Biochemist: The site on this tail fiber assembly protein from Aeromonas jandaei mixes hydrophobic side chains with charged and polar groups. How does a binder cover the greasy parts without stranding polar atoms away from water?

The target sequence is: MIFYCKKSNGFYLSKLHRDAIPDGAVEITEKEYEDLKKGQASGQLITSNDAGWPILTDQPPLSKELVESSARAARDEAIASSMWIAERHRSEVSIGADSTITEQQYIQLLTYHQSLRDWPAQPGWPDIDMPPEPDWLAELKK

The starting design, a 63-residue minibinder, is: RRRRKIRRLLQAENMLRQFRQFFQNNIAIIKKLTNEDAKIELVKYMKSQIKEFMKAIKEILAQ

The predicted pose of the binder on its target:
């Protein structure tokens, strides 16, 4: 026999859990249990209805706050992952060493970083795409 | 693409939360059981559920 307890949001098998099955647990069928496990495996949540029965619930929609926070994190990571290239260029120029990138590429990189900082202020943010990186940058970040 | 990745990560996080609750509930029961055979069977059950959970997580993250 299979039981569900709302308080723990947990399933209990009589053969395994015996006297440890919580008071007030509701009995479900093996079919119901299998269907709940299938839905959970596909990404649905197992929650309780008001009567204490287990049900499948879709994931909640994405909040505005989560989407905005994710966009800011992606922007910060894009800057952080390429900032060392700008720092290297300044160091190479200062000591007269051969440059890893051209001065034109350095200007593009700085412009890219500024466009990333300005992105949250753009109309349609956070739903508009992040500014694209210079085409040569991906190879250097490896 | 970013929204899709966020959805997958949120799904995985929520599944981990539900599995942690499952694990904690069953650990508490193992501590109460005095019958050694019952403990062994419960551990076998928990191991099988961990396998199913890990498979489901991998599939969600691979989408």
């Amino acid at each position: 026999m299979i039981f569900y307890c709302k308080k723990s949001n947990g399933f209990y098998l009589s053969k395994l859990h015996r006297d440890a099955i919580p008071d007030g647990a509701v009995e479900i069928t093996e079919k119901e249990y299998e269907d709940l496990k299938k839905g959970q495996a596909s990404g649905q949540l197992i929650t309780s209805n008001d009567a204490g029965w287990p049900i499948l619930t879709d994931q909640p929609p994405l909040s505005k706050e989560l989407v905005e926070s994710s966009a800011r994190a992606a922007r910060d990571e894009a800057i952080a992952s390429s900032m060392w290239i700008a720092e290297r260029h300044r160091s190479e120029v200062s000591i007269g060493a051969d440059s890893t990138i051209t001065e034109q590429q350095y200007i593009q990189l700085l412009t890219y970083h500024q466009s990333l900082r300005d992105w949250p202020a753009q109309p349609g943010w956070p739903d508009i795409d992040m500014p694209p990186e210079p085409d040569w940058l991906a190879e250097l970040k490896k | 693409r970013r929204r899709r990745k966020i959805r997958r990560l949120l799904q995985a996080e929520n599944m981990l939360r539900q599995f942690r609750q499952f694990f904690q509930n069953n650990i508490a029961i193992i501590k109460k059981l005095t019958n050694e055979d019952a403990k062994i069977e419960l551990v076998k059950y928990m191991k099988s559920q961990i396998k199913e959970f890990m498979k489901a997580i991998k599939e969600i993250l691979a989408q």

Structural biologist: Each candidate can be compared with the parent, the best design so far. All structures and effects of changes here are inferred from computer predictions, with nothing measured.

Biochemist: Does the binder's I29L variant gain or lose affinity compared with the parent?

Structural biologist: It is predicted to lose affinity, so I29 stays. Both side chains, in the binder's first helix, rest against target Y12, H17 and A20, so the contacts don't explain the loss. Leucine branches farther from the backbone, and that shape may fit less well.

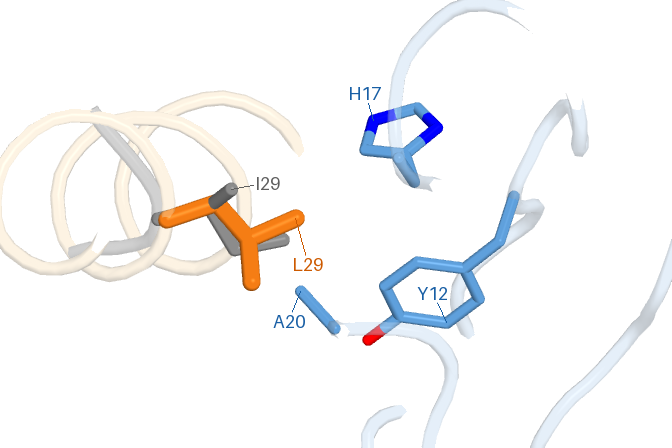
I29L beside target Y12, H17 and A20, with the old side chain gray, the new one orange and target residues blue. Each close-up shows one of several predicted models, with close polar atoms joined by dashes; the description keeps to bonds found in a majority of the models.

Biochemist: What's the likely effect of Q18R?

Structural biologist: No real change in predicted binding, and Q18 stays. This first-helix glutamine lies against target L45 and hydrogen-bonds to target Q40 and the I46 backbone. Arginine keeps the Q40 bond and reaches the target's N9 backbone instead of I46's. Binder N14 and Q21 lose hydrogen bonds while packing grows elsewhere, so gains and losses may cancel.

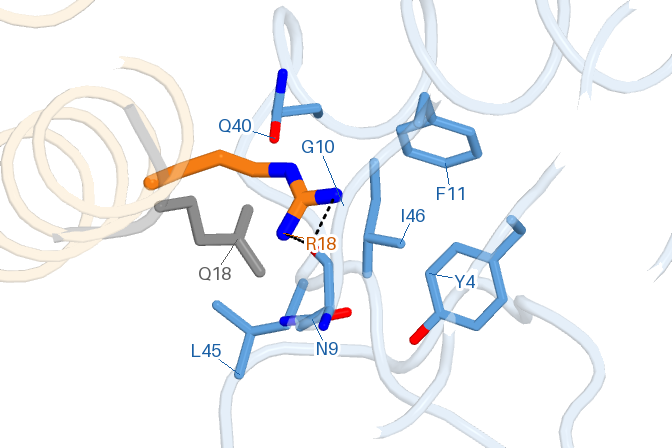
Q18R with target N9, Q40, L45 and I46.

Biochemist: Briefly: I60L and binding?

Structural biologist: No predicted effect, so the parent stands. In the second helix, isoleucine only grazes target A41, S42 and G43, and leucine only S42, which probably leaves little to gain or lose.

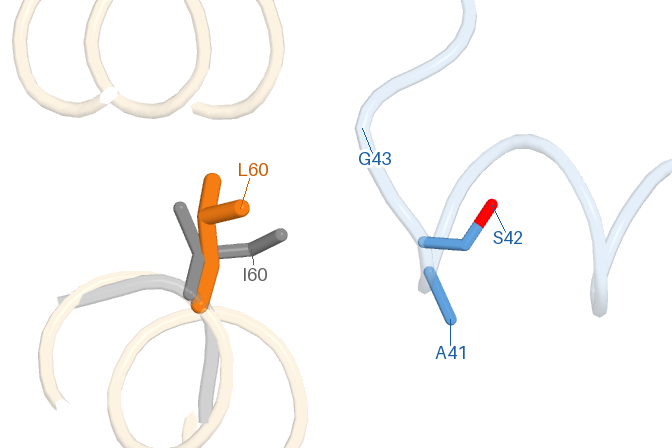
I60L near target A41, S42 and G43.

Biochemist: Tell me whether the L10I variant gains or loses affinity.

Structural biologist: Neither; computed affinity is unchanged, and L10 stays. This first-helix leucine skims target Q59, P60 and L62. Isoleucine settles against target L62 and L66, a reasonable hydrophobic match that brings no evident benefit.

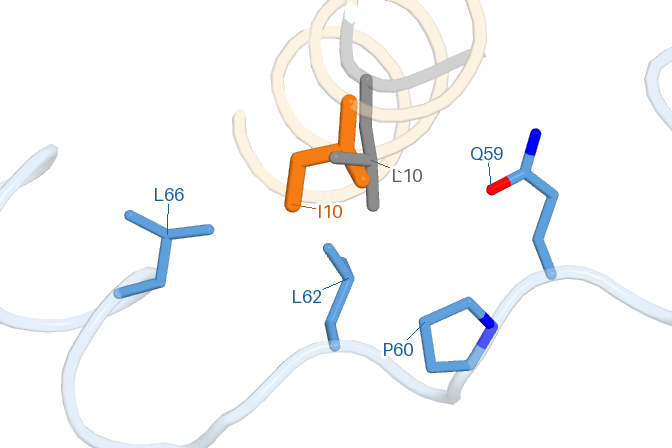
L10I with target Q59, P60, L62 and L66.

Biochemist: Does E52R make a better or a worse binder?

Structural biologist: Neither; the candidate is predicted to be comparable and isn't kept. The second-helix glutamate hardly reaches target K37, whereas arginine forms a salt bridge with target E34. Water competes for charged groups, which may explain why the new pair adds so little.

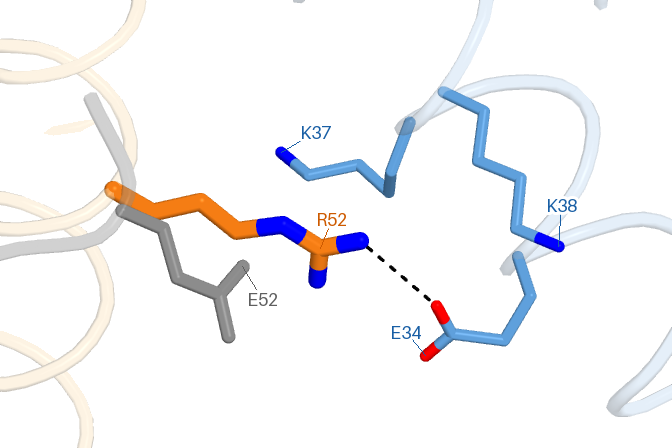
E52R near target E34, K37 and K38.

Biochemist: Explain whether N25H gains or loses affinity relative to the parent.

Structural biologist: It loses modelled affinity and is dropped. The first-helix asparagine hydrogen-bonds to the backbone of target S8. Histidine leans on target Y12 instead, and binder Q21 also loses its bond to S8. Either the lost bonds or the fit of a rigid ring could matter; this candidate alone can't separate them.

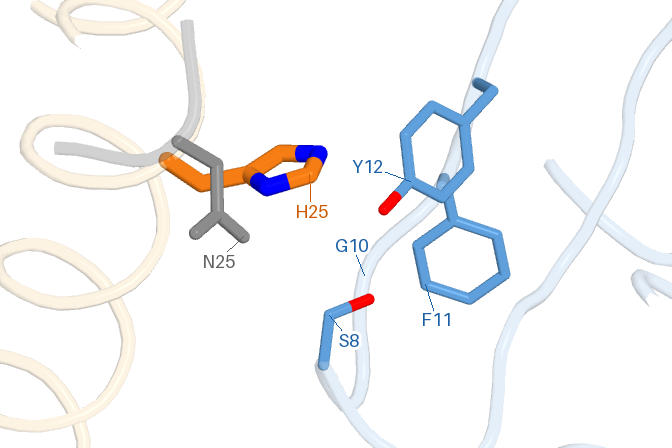
N25H with target S8, G10, F11 and Y12.

Biochemist: What is Q49E likely to do?

Structural biologist: Likely nothing much to predicted binding, so Q49 remains. A hydrogen bond from the second helix to target K37 becomes a salt bridge. The added attraction may be offset by the cost of taking water from a carboxylate.

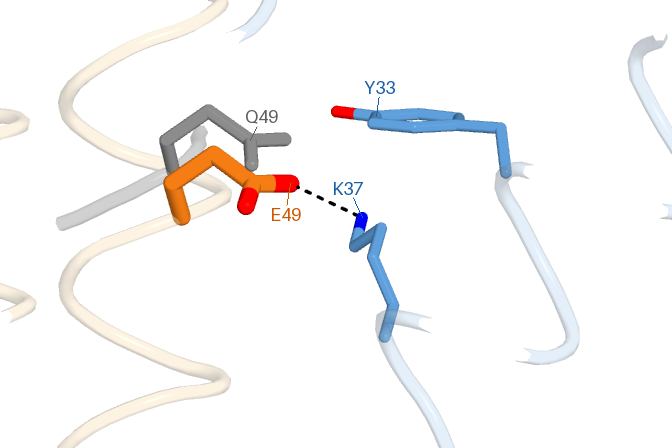
Q49E beside target Y33 and K37.

Biochemist: In brief, N26G and binding?

Structural biologist: It severely impairs predicted binding, and N26 stays. This first-helix asparagine hydrogen-bonds to target H17. With glycine, the binder can't be placed reliably on the target, so there are no new contacts to read. Glycine removes the bonding amide and tends to loosen helices, and either could contribute.

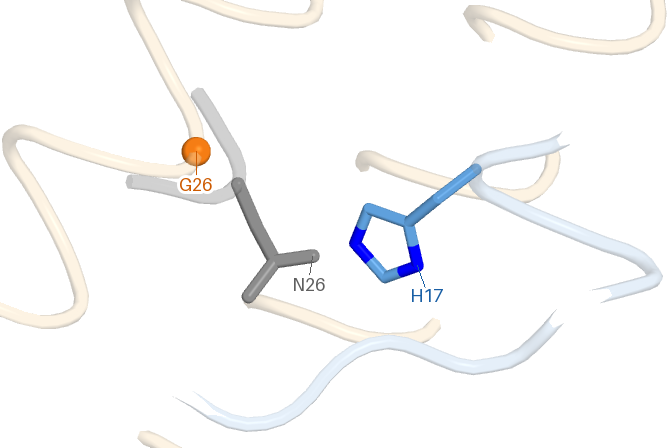
N26G with target H17.

Biochemist: Does the Q11E variant gain or lose affinity?

Structural biologist: Neither; predicted affinity holds, and so does the parent. Both side chains lie against target Q59 from the first helix. They are nearly the same shape, and this contact seems indifferent to the charge.

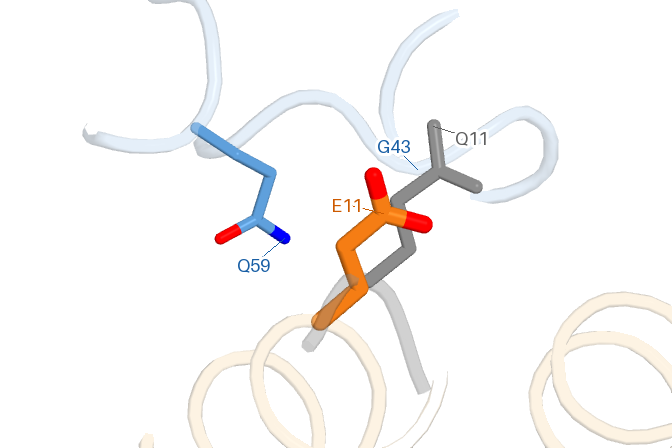
Q11E near target G43 and Q59.

Biochemist: Would Y45V turn this into a better or a worse binder?

Structural biologist: A far worse one, by prediction, so Y45 is retained. From the second helix, tyrosine presses against target L13 and L16 and hydrogen-bonds to target Y33. The valine candidate yields no trustworthy arrangement of the complex. Presumably valine is too short to cover those leucines, and it has no hydroxyl to offer.

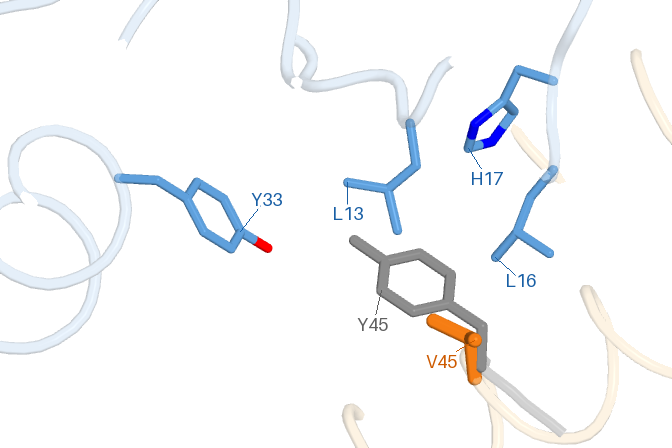
Y45V with target L13, L16, H17 and Y33.

Biochemist: Against the parent, does L33G gain or lose affinity?

Structural biologist: Neither; modelled affinity is conserved, and L33 stays. This loop leucine just brushes target L16, and glycine makes no lasting contact. So marginal a side chain appears dispensable.

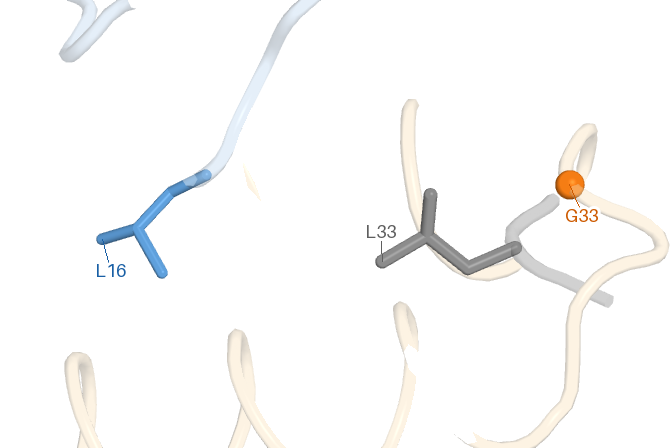
L33G near target L16.

Biochemist: What's the likely effect of N25M?

Structural biologist: No real change in binding is expected, and N25 stays. Like histidine, methionine trades the bond to target S8 for contact with target Y12, and binder Q21 again lets go of S8. Those lost bonds therefore can't by themselves explain histidine's result. Perhaps flexible, nonpolar methionine fits the tyrosine well enough to compensate.

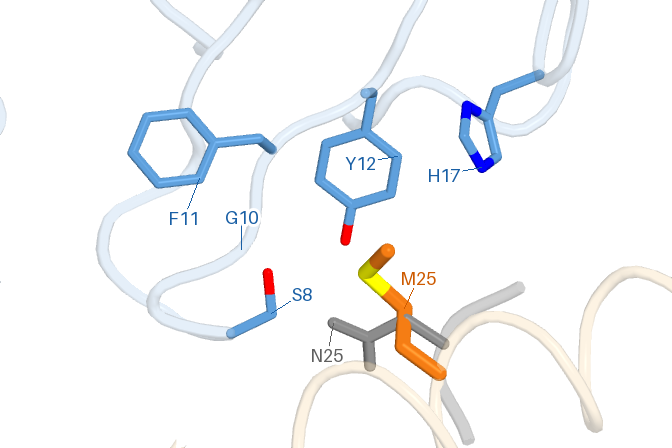
N25M with target S8, Y12 and H17.

Biochemist: Briefly: I29V and binding?

Structural biologist: It improves predicted binding, and this candidate becomes the parent. Valine still meets target Y12, H17 and A20, while binder K32 now reaches target A20 and binder R2 reaches target W119. That R2 contact also appears with N25H, so it is no guarantee of improvement. Valine keeps the branch near the backbone that leucine lacks and is smaller than isoleucine, which may let the helix sit closer.

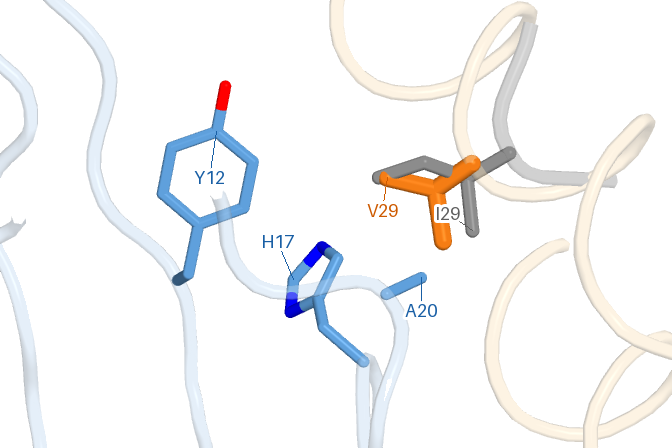
I29V beside target Y12, H17 and A20.

Biochemist: Tell me whether M15L gains or loses affinity.

Structural biologist: Neither; computed affinity matches the I29V parent, which stands. The first-helix methionine touches target A41, and leucine touches neighbouring Q40. One modest contact seems to substitute for another.

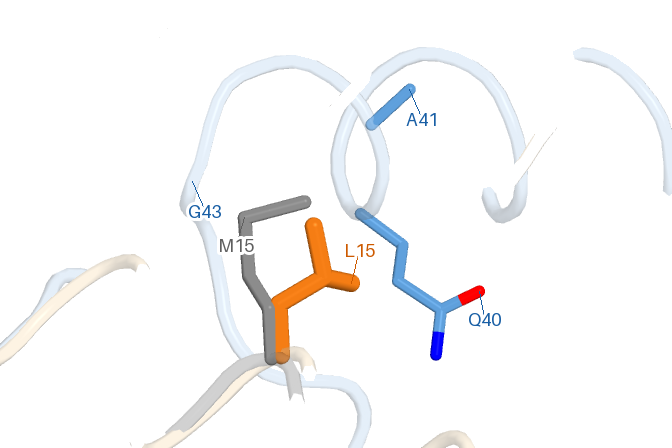
M15L with target Q40, A41 and G43.

Biochemist: Is the binder better or worse with A56I?

Structural biologist: Better, by prediction, and the parent now carries I29V+A56I. The second-helix alanine contacts only target A41, whereas isoleucine spans Q40 and A41, plausibly burying more surface. Binder M15 also gains contact with target Q40 and G43, and the backbone of binder Q11 bonds to target Q59. Some contacts go, including the bond from binder Q21 to target S8, so the benefit may involve a wider adjustment.

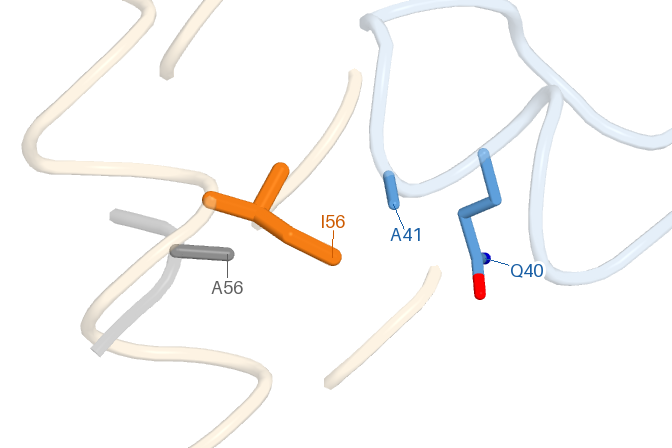
A56I beside target Q40 and A41.

Biochemist: Does N35S gain or lose affinity compared with that parent?

Structural biologist: Neither; predicted affinity is conserved, and N35 stays. Both small polar residues sit in the binder's loop at the very edge of target R18's reach, probably too loosely engaged to matter.

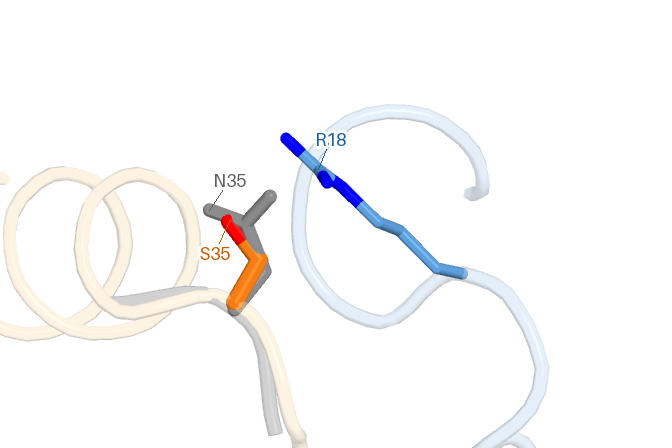
N35S near target R18.

Biochemist: What effect is F19M likely to have?

Structural biologist: No real change in modelled binding, so it isn't adopted. The first-helix phenylalanine only grazes target Q40, and methionine has no persistent target partner. Binder Q21 gains hydrogen bonds to target S8 and N9, while binder M15 and Q18 lose some packing, perhaps an even exchange.

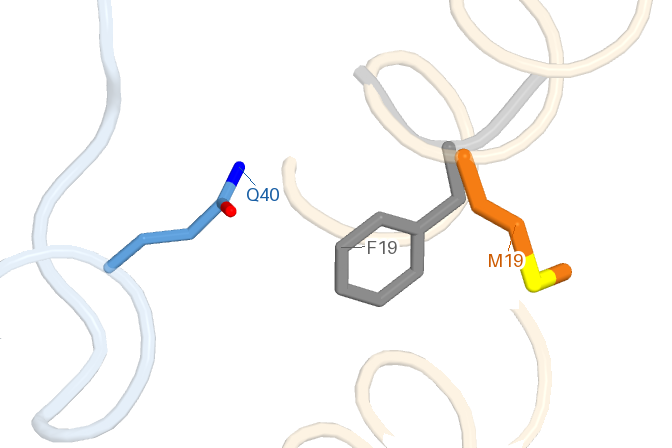
F19M with target Q40.

Biochemist: Which design is best overall?

Structural biologist: I29V+A56I, which is predicted to bind far better than the starting design and has a confidently modelled interface.

Its sequence is: RRRRKIRRLLQAENMLRQFRQFFQNNIAVIKKLTNEDAKIELVKYMKSQIKEFMKIIKEILAQ

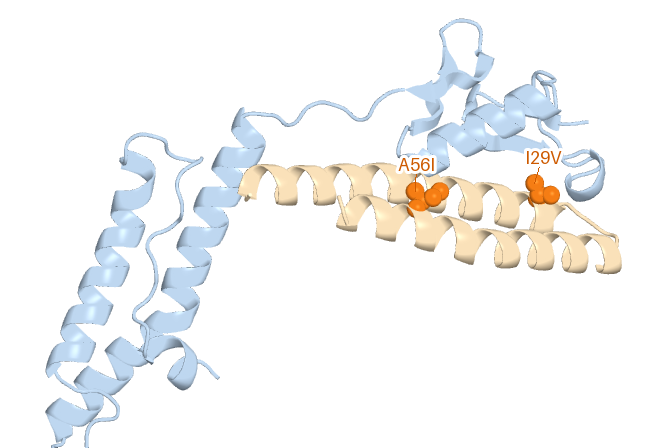
The whole final complex, with the target pale blue, the binder pale orange and the side chains changed by I29V+A56I as orange spheres.

Biochemist: So what does this target want from a binder?

Structural biologist: The predictions favor keeping binder Y45, an aromatic ring with a hydroxyl for target L16 and Y33, and binder N26, an amide for target H17. They also favor hydrophobic side chains sized to their sites: a compact valine at binder position 29 against target Y12, H17 and A20, and isoleucine over alanine at position 56 against target Q40 and A41.

Around these, binder Q18 and Q49 hydrogen-bond to target Q40 and K37, respectively, and each tolerates a charged replacement that keeps its partner. Binder R2, R3 and I6 engage target W119, D127 and the L62 and L66 patch, though no candidate tests them.

In the binder, the predictions argue most strongly against glycine at 26 and valine at 45, and also against leucine at 29 and histidine at 25. The added salt bridges and the swaps at the rim of the interface bring no predicted gain.